The starting design was a helical minibinder of 78 residues, modelled against a cytochrome c from Acidobacteriota.

Target sequence: MRALGFLFLACAAVAQAPSYQPVGSVSQIMLAMSYPMSDDLLYIERNPPKSDHDWTKLQYTALMLAESGNLLMIERLGVPKDKEGWIRDCKLLIDAGAAAYKAARAKDLNAILALNGQIVDSCTTCHADFRPGYRRRPPSTPPPAQ

Starting binder sequence: GLEELFDRLYDRILEVLGVEMPDEHFGMMIEEYIDEFIKDFVERFPGDSPDELFEKIEKSELFEFAIEKLRKQLAKRQ

Modelled complex:
């Protein structure tokens, strides 16, 4: 009875991709995670961490920002057809969040503040590439002073 | 058109929040909420005009929720 030697080939090649179950859209991930976490980092100087508890909260804030970039790579409503461009821009967000995570672990407030430009650029770059549709111009731009 | 609806909703949100000149990051949050409003309501009410959509969105619990969240983020800038 040597007929069982082939069962190990029933593998593997077909079940390799995990079955992702995306729940929300790109916009919902950004509204629930990316924006609140980046906003907390950008304005941390107004309420700087004062305790180990505060630094732990900031560490997790930065982690959630970085991981939100990974979640945006999972196919979901709002992911564009240009996958290479999309992945490149999601990595900008991941890199910004990961840098902030490292700075928070080191309890280095100045390093976090130095990341403000990189954090904002990760947002604006992706939005310039993939979100031109409804935006006429940002109302946040002050008119020329005259 | 949907661009006009977007602009109306943006101006309405600024009015409700009492904000004249949001910073760039805050402005991006507002725009993201508006994209969600339009996407959701166009899908739910495919026959509605932009004016009808605006009225439904402005009175919706989704709009009220967005305003609450935006106010909390705005307070962090104080």
């Amino acid at each position: 009875m040597r007929a069982l030697g082939f069962l190990f080939l029933a593998c593997a090649a077909v079940a390799q991709a995990p079955s992702y179950q995306p729940v929300g859209s790109v916009s919902q991930i950004m509204l629930a995670m990316s924006y609140p976490m980046s906003d907390d980092l950008l304005y941390i100087e107004r309420n700087p961490p004062k305790s180990d508890h505060d630094w732990t909260k900031l560490q997790y804030t930065a982690l959630m920002l970085a991981e939100s970039g990974n979640l945006l790579m999972i196919e979901r409503l709002g992911v564009p057809k240009d996958k290479e461009g999309w992945i490149r821009d999601c990595k900008l967000l991941i890199d910004a969040g990961a840098a902030a995570y490292k700075a928070a672990r080191a309890k280095d407030l100045n390093a976090i503040l130095a990341l403000n430009g990189q954090i904002v650029d990760s947002c604006t770059t992706c939005h310039a590439d993939f979100r031109p549709g409804y935006r006429r111009r940002p109302p946040s731009t002050p008119p020329p002073a005259q | 058109g949907l661009e006009e609806l977007f602009d109306r909703l943006y101006d309405r949100i600024l009015e409700v929040l009492g904000v004249e000149m949001p910073d760039e990051h805050f402005g991006m949050m507002i725009e993201e909420y508006i994209d969600e409003f339009i996407k959701d309501f166009v899908e739910r009410f495919p026959g509605d005009s932009p004016d009808e959509l605006f009225e439904k969105i402005e009175k919706s619990e989704l709009f009220e929720f967005a305003i609450e969240k935006l106010r909390k983020q705005l307070a962090k800038r104080q």

All structures and binding outcomes described here were estimated by computation, and none was measured.

The binder lay against the target mainly through helices 2 and 4. On helix 2, H25 hydrogen-bonded to target S38 and D39, while M28, M29, E32 and Y33 covered a patch that included target L31 and Y35. Binder E31, E32 and D35 paired with target R131. Helix 4 brought Q73, K76 and R77 to a surface formed by target D39, D40, Y43 and R46. Each variant was compared with the baseline, the best design up to that point, and mutations always refer to the binder.

## Variant 1: F6E + E32L

F6, on helix 1, had rested against target Y134. E32 had hydrogen-bonded to target S27, paired with R131 and lain against M30, L31 and Y35. With F6E + E32L, the binder was predicted to bind about equally well, so the baseline stood.

E6 formed a salt bridge with target R136. L32 kept the packing against target S27, M30 and L31 but gave up the polar bonds, while binder E36 picked up a hydrogen bond to S27. Gains and losses may have cancelled.

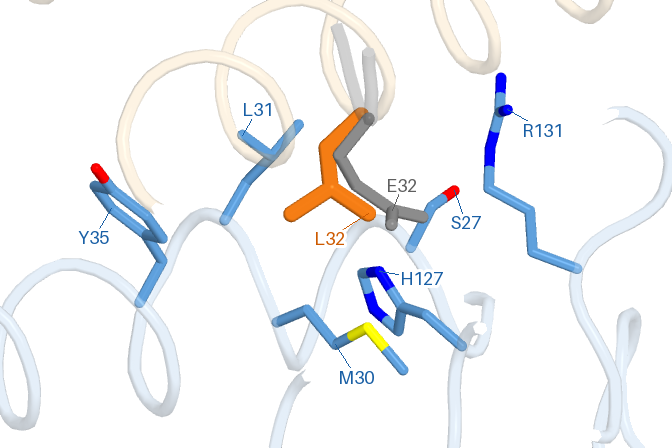
E32L is shown with the old side chain in gray, the new one in orange, and target residues, including S27, L31, Y35 and R131, in blue. Dashes in these pictures mark polar contacts in a single prediction; only those that persist from model to model count as bonds in the text.

## Variant 2: L2I + E32D

L2, on helix 1, had no lasting contact with the target, whereas E32 reached from target S27 to R131. The computed verdict on L2I + E32D was essentially no change, and neither mutation was kept.

I2 also stayed clear. The shorter D32 lost target S27 and M30, but retained L31, Y35 and the salt bridge to R131, and added a hydrogen bond to Y35, which may have compensated.

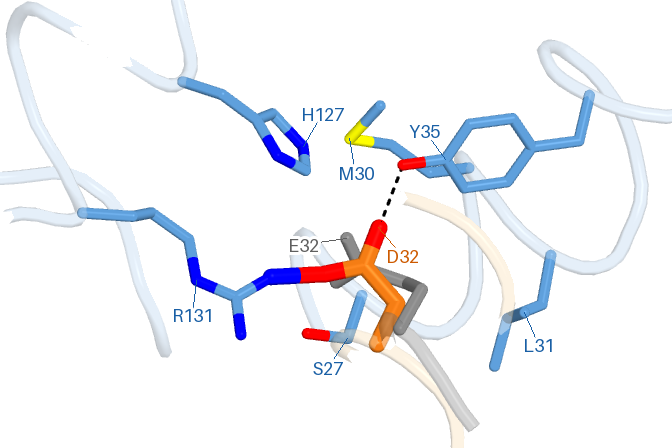
E32D is shown with target S27, M30, L31, Y35, H127 and R131.

## Variant 3: K76I

K76, on helix 4, had formed a salt bridge with target D40. The predicted effect of K76I on binding was favorable, and this variant became the baseline.

I76 packed against target D39 and Y43, and nearby binder Q73 gained contact with target P36 and a hydrogen bond to D39, although helix 2 shed some contacts. An exposed salt bridge often contributes little because water competes for both charges, so nonpolar contact with the tyrosine was plausibly worth more.

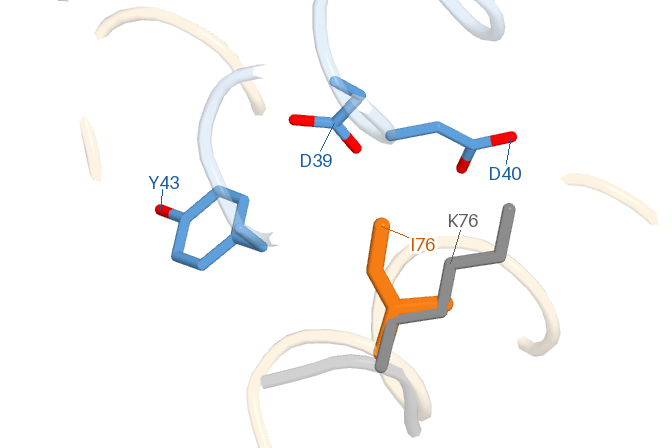
K76I is shown with target D39, D40 and Y43.

## Variant 4: Y33H + R77M

Y33 had lain against target L31. R77 had paired with target D39, packed against and hydrogen-bonded to Y43, and made a backbone hydrogen bond with R46. With Y33H + R77M, the binder was predicted to hold the target far less firmly, and both were discarded.

The complex could not be modelled reliably, so there were no contacts to interpret. Methionine lacks arginine's charge and hydrogen-bond donors, and histidine is smaller and more polar than tyrosine; either change could have been responsible.

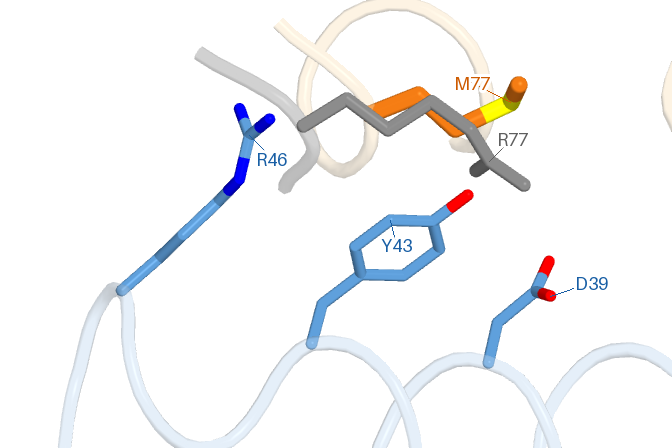
R77M is shown with target D39, Y43 and R46.

## Variant 5: D23E

D23, in the loop before helix 2, had hydrogen-bonded to target Y43. Predicted binding went down with D23E, and aspartate was retained.

E23 still made that bond, but binder H25 and I76 lost their packing against target D39, and Q73 lost target P36. Accommodating the extra methylene may have disturbed the neighboring interface.

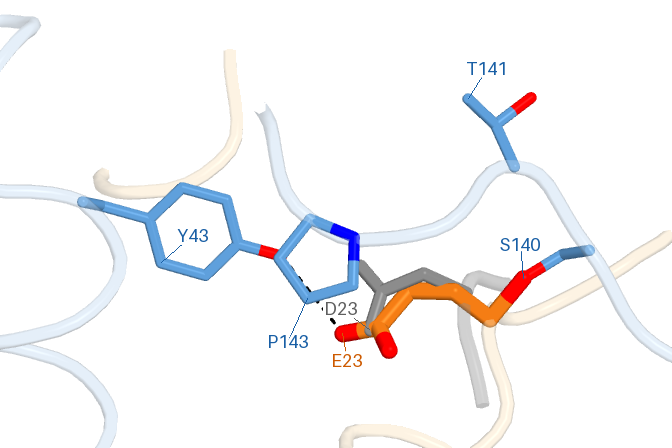
D23E is shown with target Y43, S140, T141 and P143.

## Variant 6: D35V + Q73R

D35, on helix 2, had paired with target R131. Q73, on helix 4, had touched target P36 and hydrogen-bonded to D39. The binder bearing D35V + Q73R was expected to stick better than the baseline, and replaced it.

R73 packed against target P36 and D39 and formed salt bridges with D39 and D40. V35 only grazed the target, while binder D11 gained a salt bridge to target R137. A long, positive side chain suits adjacent aspartates, making R73 a plausible source of the gain, but neither mutation was tested alone.

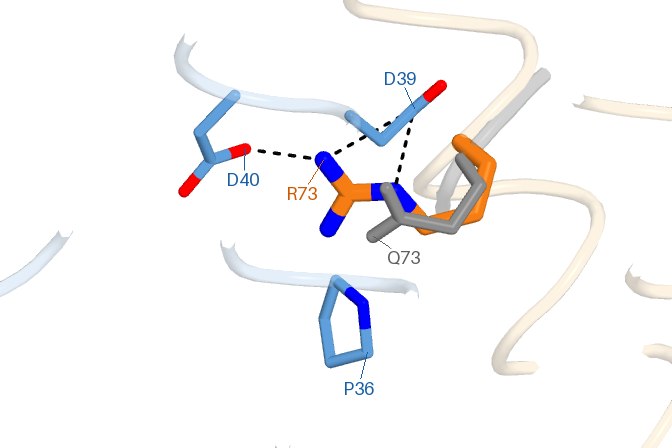
Q73R is shown with target P36, D39 and D40.

## Variant 7: M29T

M29, on helix 2, had packed against target Y35. With M29T, the binder was predicted to bind worse, so methionine stayed.

T29 still touched target Y35, but binder I76 lost contact with target Y43. Threonine is short, branched and less suited to helices, and it probably fitted against the ring less well than flexible methionine.

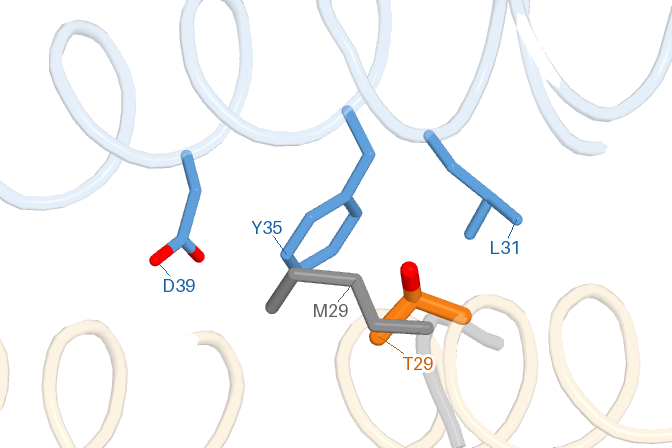
M29T is shown with target L31, Y35 and D39.

## Variant 8: R73H + R77L

R73 had paired with target D39 and D40, and R77 had engaged target D39, Y43 and R46. The computed verdict on R73H + R77L was severe impairment, and the baseline was unchanged.

No dependable binding arrangement emerged. Replacing both arginines stripped helix 4 of the charges facing the target's aspartates, a likely explanation, although the cost of each could not be separated.

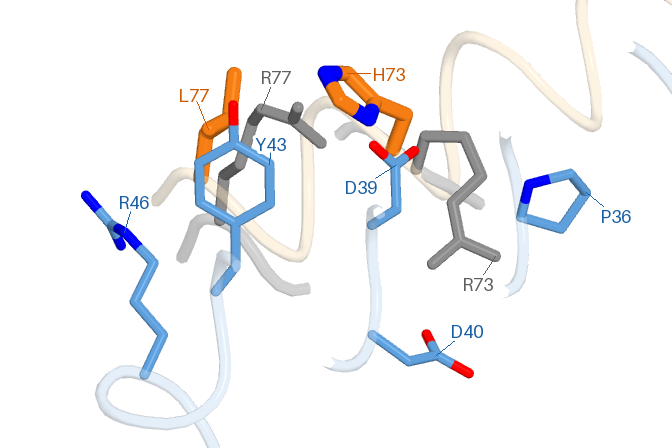
R73H + R77L is shown with target P36, D39, D40, Y43 and R46.

## Variant 9: Y10K + R73M

In the baseline, Y10 on helix 1 lay against target R137, and R73 spanned target P36, D39 and D40. The predicted effect of Y10K + R73M was strongly detrimental, and the pair was dropped.

M73 preserved the packing against target P36 and D39 but could form no salt bridges. K10 made no persistent contact, and binder D11 lost target R137. Packing alone may have been insufficient at position 73, though a lysine near the target's arginine-rich tail could also have hurt.

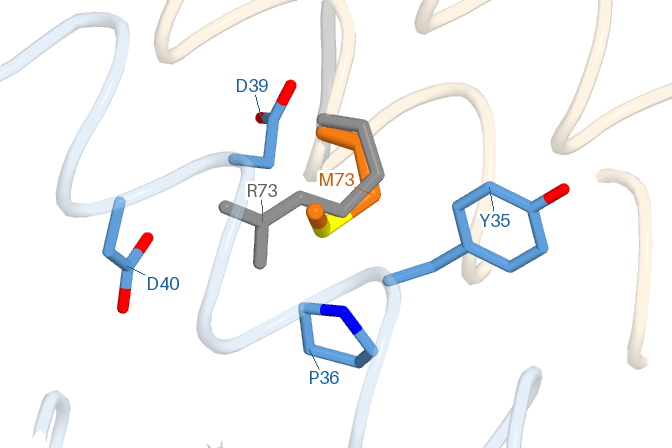
R73M is shown with target Y35, P36, D39 and D40.

## Variant 10: E31D

By this stage, E31 on helix 2 touched target Y134 and hydrogen-bonded to the backbone of R137. With E31D, the modelled binder held the target about as firmly, and the mutation was not adopted.

D31 kept target Y134 and bonded to the backbone of R135 instead. This target loop apparently offered a partner for an acid of either length.

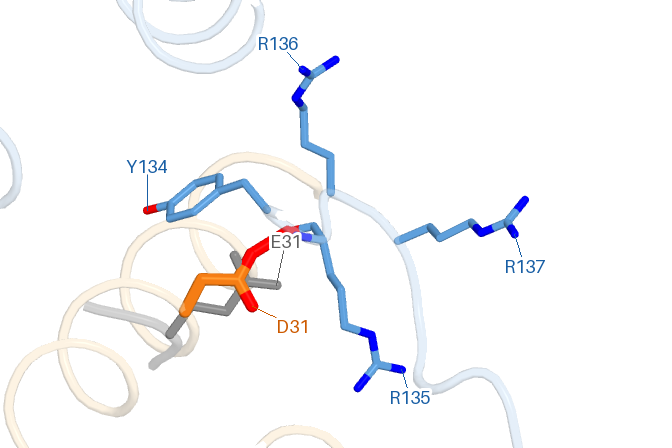
E31D is shown with target Y134, R135, R136 and R137.

## Variant 11: E20K + E24D

E20, in a loop, had only brushed target P139 and S140, and E24, on helix 2, had rested against target R136. Predicted binding stayed roughly level with E20K + E24D, leaving the baseline in place.

Neither K20 nor D24 maintained contact with the target. That even a charge reversal was tolerated suggested that these peripheral contacts contributed little.

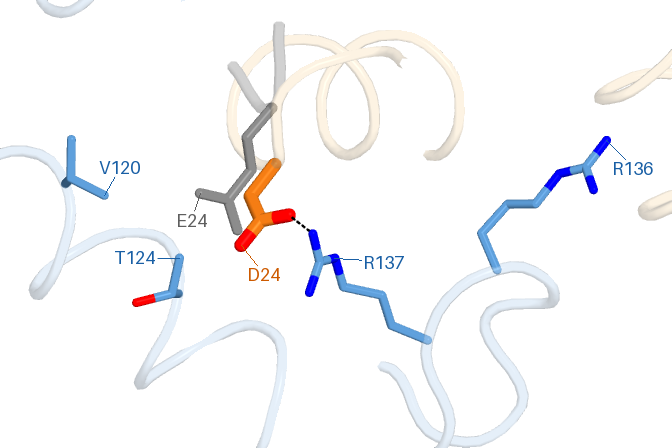
E24D is shown with target V120, T124, R136 and R137.

## Variant 12: E3D + K39E

E3, on helix 1, had no regular partner on the target, and K39, on helix 2, had skimmed target S25 and L77. The binder bearing E3D + K39E was predicted to stick better, and became the baseline.

The new residues made only glancing contacts, D3 with target Y134 and E39 with target S25, S27 and L77, which did not explain the gain. The effect may have been indirect: binder V35 now packed against target R131, and binder E36 moved from target S27 to hydrogen-bond with Q28.

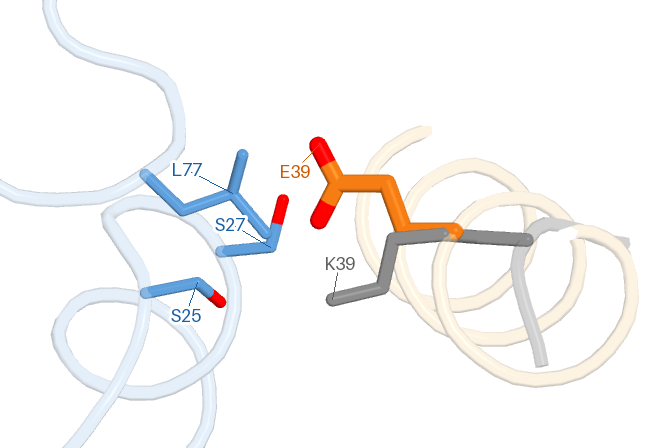
K39E is shown with target S25, S27 and L77.

## Variant 13: E32Q

E32 still hydrogen-bonded to target S27, paired with R131 and packed against M30, L31 and Y35. With E32Q, the binder was predicted to bind far worse, so glutamate was kept.

The binder shifted on the target, Q32 retained only target Y35, and binder H25 lost its hydrogen bond to target D39. Glutamine has glutamate's shape without its charge. Yet uncharged leucine had been tolerated in variant 1, when binder D35 was also available to pair with target R131. The charge at position 32 may have become critical after D35V, or leucine may have compensated through nonpolar packing.

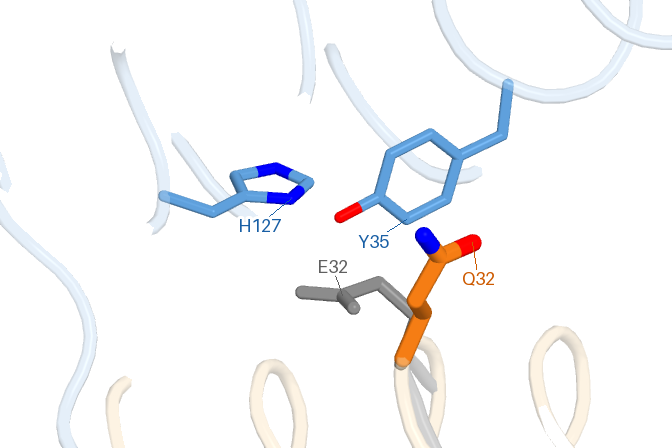
E32Q is shown with target Y35 and H127, with the old binder laid onto the new pose.

## Variant 14: H25Y + E31V

H25 had nestled among target Y35, S38, D39 and L42, hydrogen-bonding to S38 and D39. E31 had lain against target Y134 and R135. The computed verdict on H25Y + E31V was a large impairment, and both were rejected.

The binder sat differently: Y25 met target V120 instead, V31 scarcely reached target R135, and binder M28 lost target Y35, C123 and T124. Tyrosine was probably too large for histidine's niche and unable to reproduce its bonds, although E31V may have contributed.

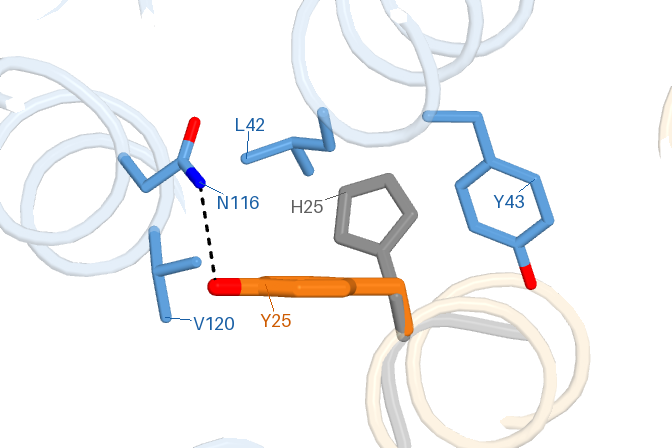
H25Y is shown with target L42, Y43, N116 and V120, with the old binder laid onto the new pose.

## Variant 15: M29F + R73N

M29 had packed against target Y35, while R73 had touched target P36 and paired with D39 and D40. The predicted effect of M29F + R73N was detrimental, and the baseline remained.

F29 touched both L31 and Y35 of the target, whereas N73 made only a hydrogen bond to target D39. The loss of reach and charge was consistent with the other replacements of R73, but phenylalanine's own effect remained unknown.

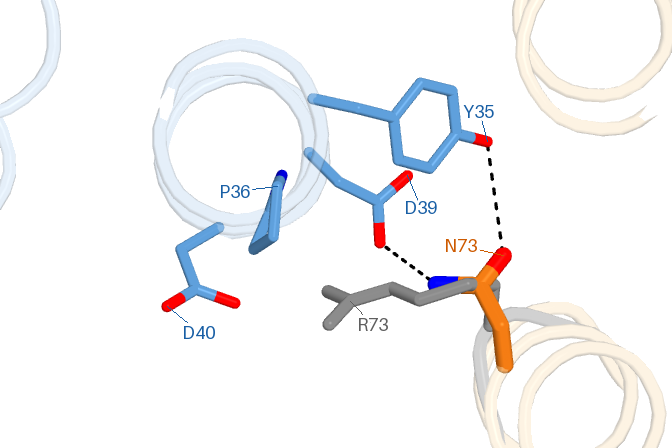
R73N is shown with target Y35, P36, D39 and D40.

## Variant 16: E39Q + R77K

Binder E39 had lightly touched target S25, S27 and L77, and binder R77 had engaged target D39, Y43 and R46. With E39Q + R77K, the modelled binder held the target much less firmly, and neither mutation was carried forward.

K77 preserved the interactions with target D39 and Y43 but lost the backbone hydrogen bond with R46, and Q39 just grazed target S27. Binder H25 and E36 lost hydrogen bonds to target D39 and Q28, respectively. Arginine's broad, flat guanidinium group may matter beyond its charge, though E39Q could share responsibility.

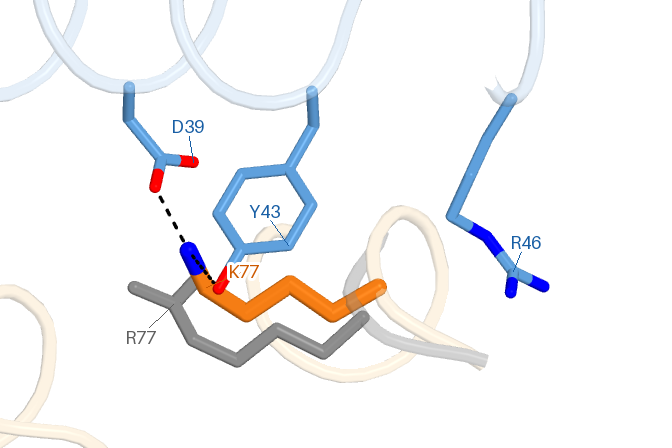
R77K is shown with target D39, Y43 and R46.

## Variant 17: Y33F

Y33, on helix 2, had packed against target L31. Predicted binding fell with Y33F, and tyrosine was retained.

F33 still touched target L31, but binder M28 and E32 lost their packing against target Y35. The hydroxyl had shown no bond to the target, so its role was unclear; it may have helped position helix 2.

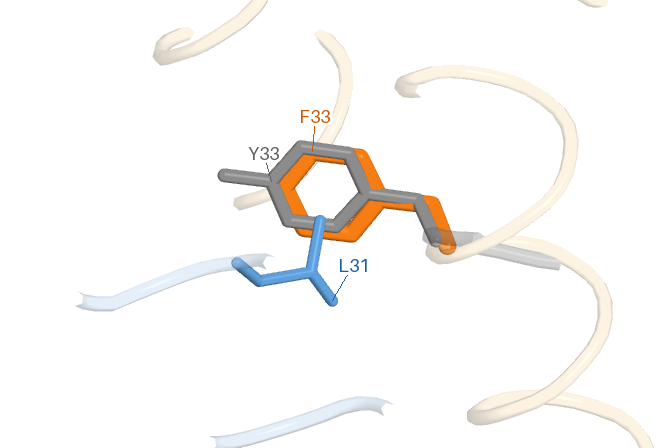
Y33F is shown with target L31.

## The resulting design

The best design was variant 12, which carried E3D + D35V + K39E + Q73R + K76I. Its interface was modelled with confidence, and it was predicted to bind far better than the starting design.

Final binder sequence: GLDELFDRLYDRILEVLGVEMPDEHFGMMIEEYIVEFIEDFVERFPGDSPDELFEKIEKSELFEFAIEKLRKRLAIRQ

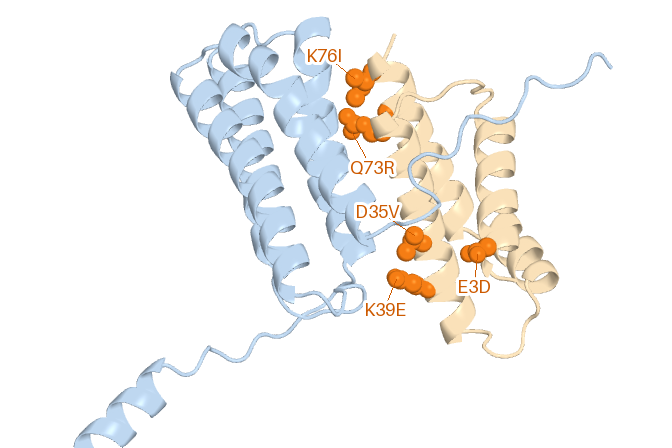
The final complex is shown with the target in pale blue, the binder in pale orange, and side chains that differ from the start as orange spheres.

The predictions favored a binder that covered target L31 and Y35 with helix 2 and met target D39, D40 and Y43 with helix 4. On helix 2, they favored a compact, hydrogen-bonding histidine at 25, methionines at 28 and 29, tyrosine at 33, and glutamate at 32 to pair with target R131. On helix 4, they favored arginines at 73 and 77, facing the target's aspartates, and nonpolar isoleucine at 76, against target Y43. Of these, M28 was never varied, and the evidence for H25, R73 and R77 came only from paired mutations.

The changes to avoid, according to the predictions, were bulk at binder position 25, threonine at 29, and replacement of either arginine. Even the conservative D23E, E32Q and Y33F lowered predicted binding. Binder positions 20 and 24 appeared more forgiving, and position 31 accepted either acid.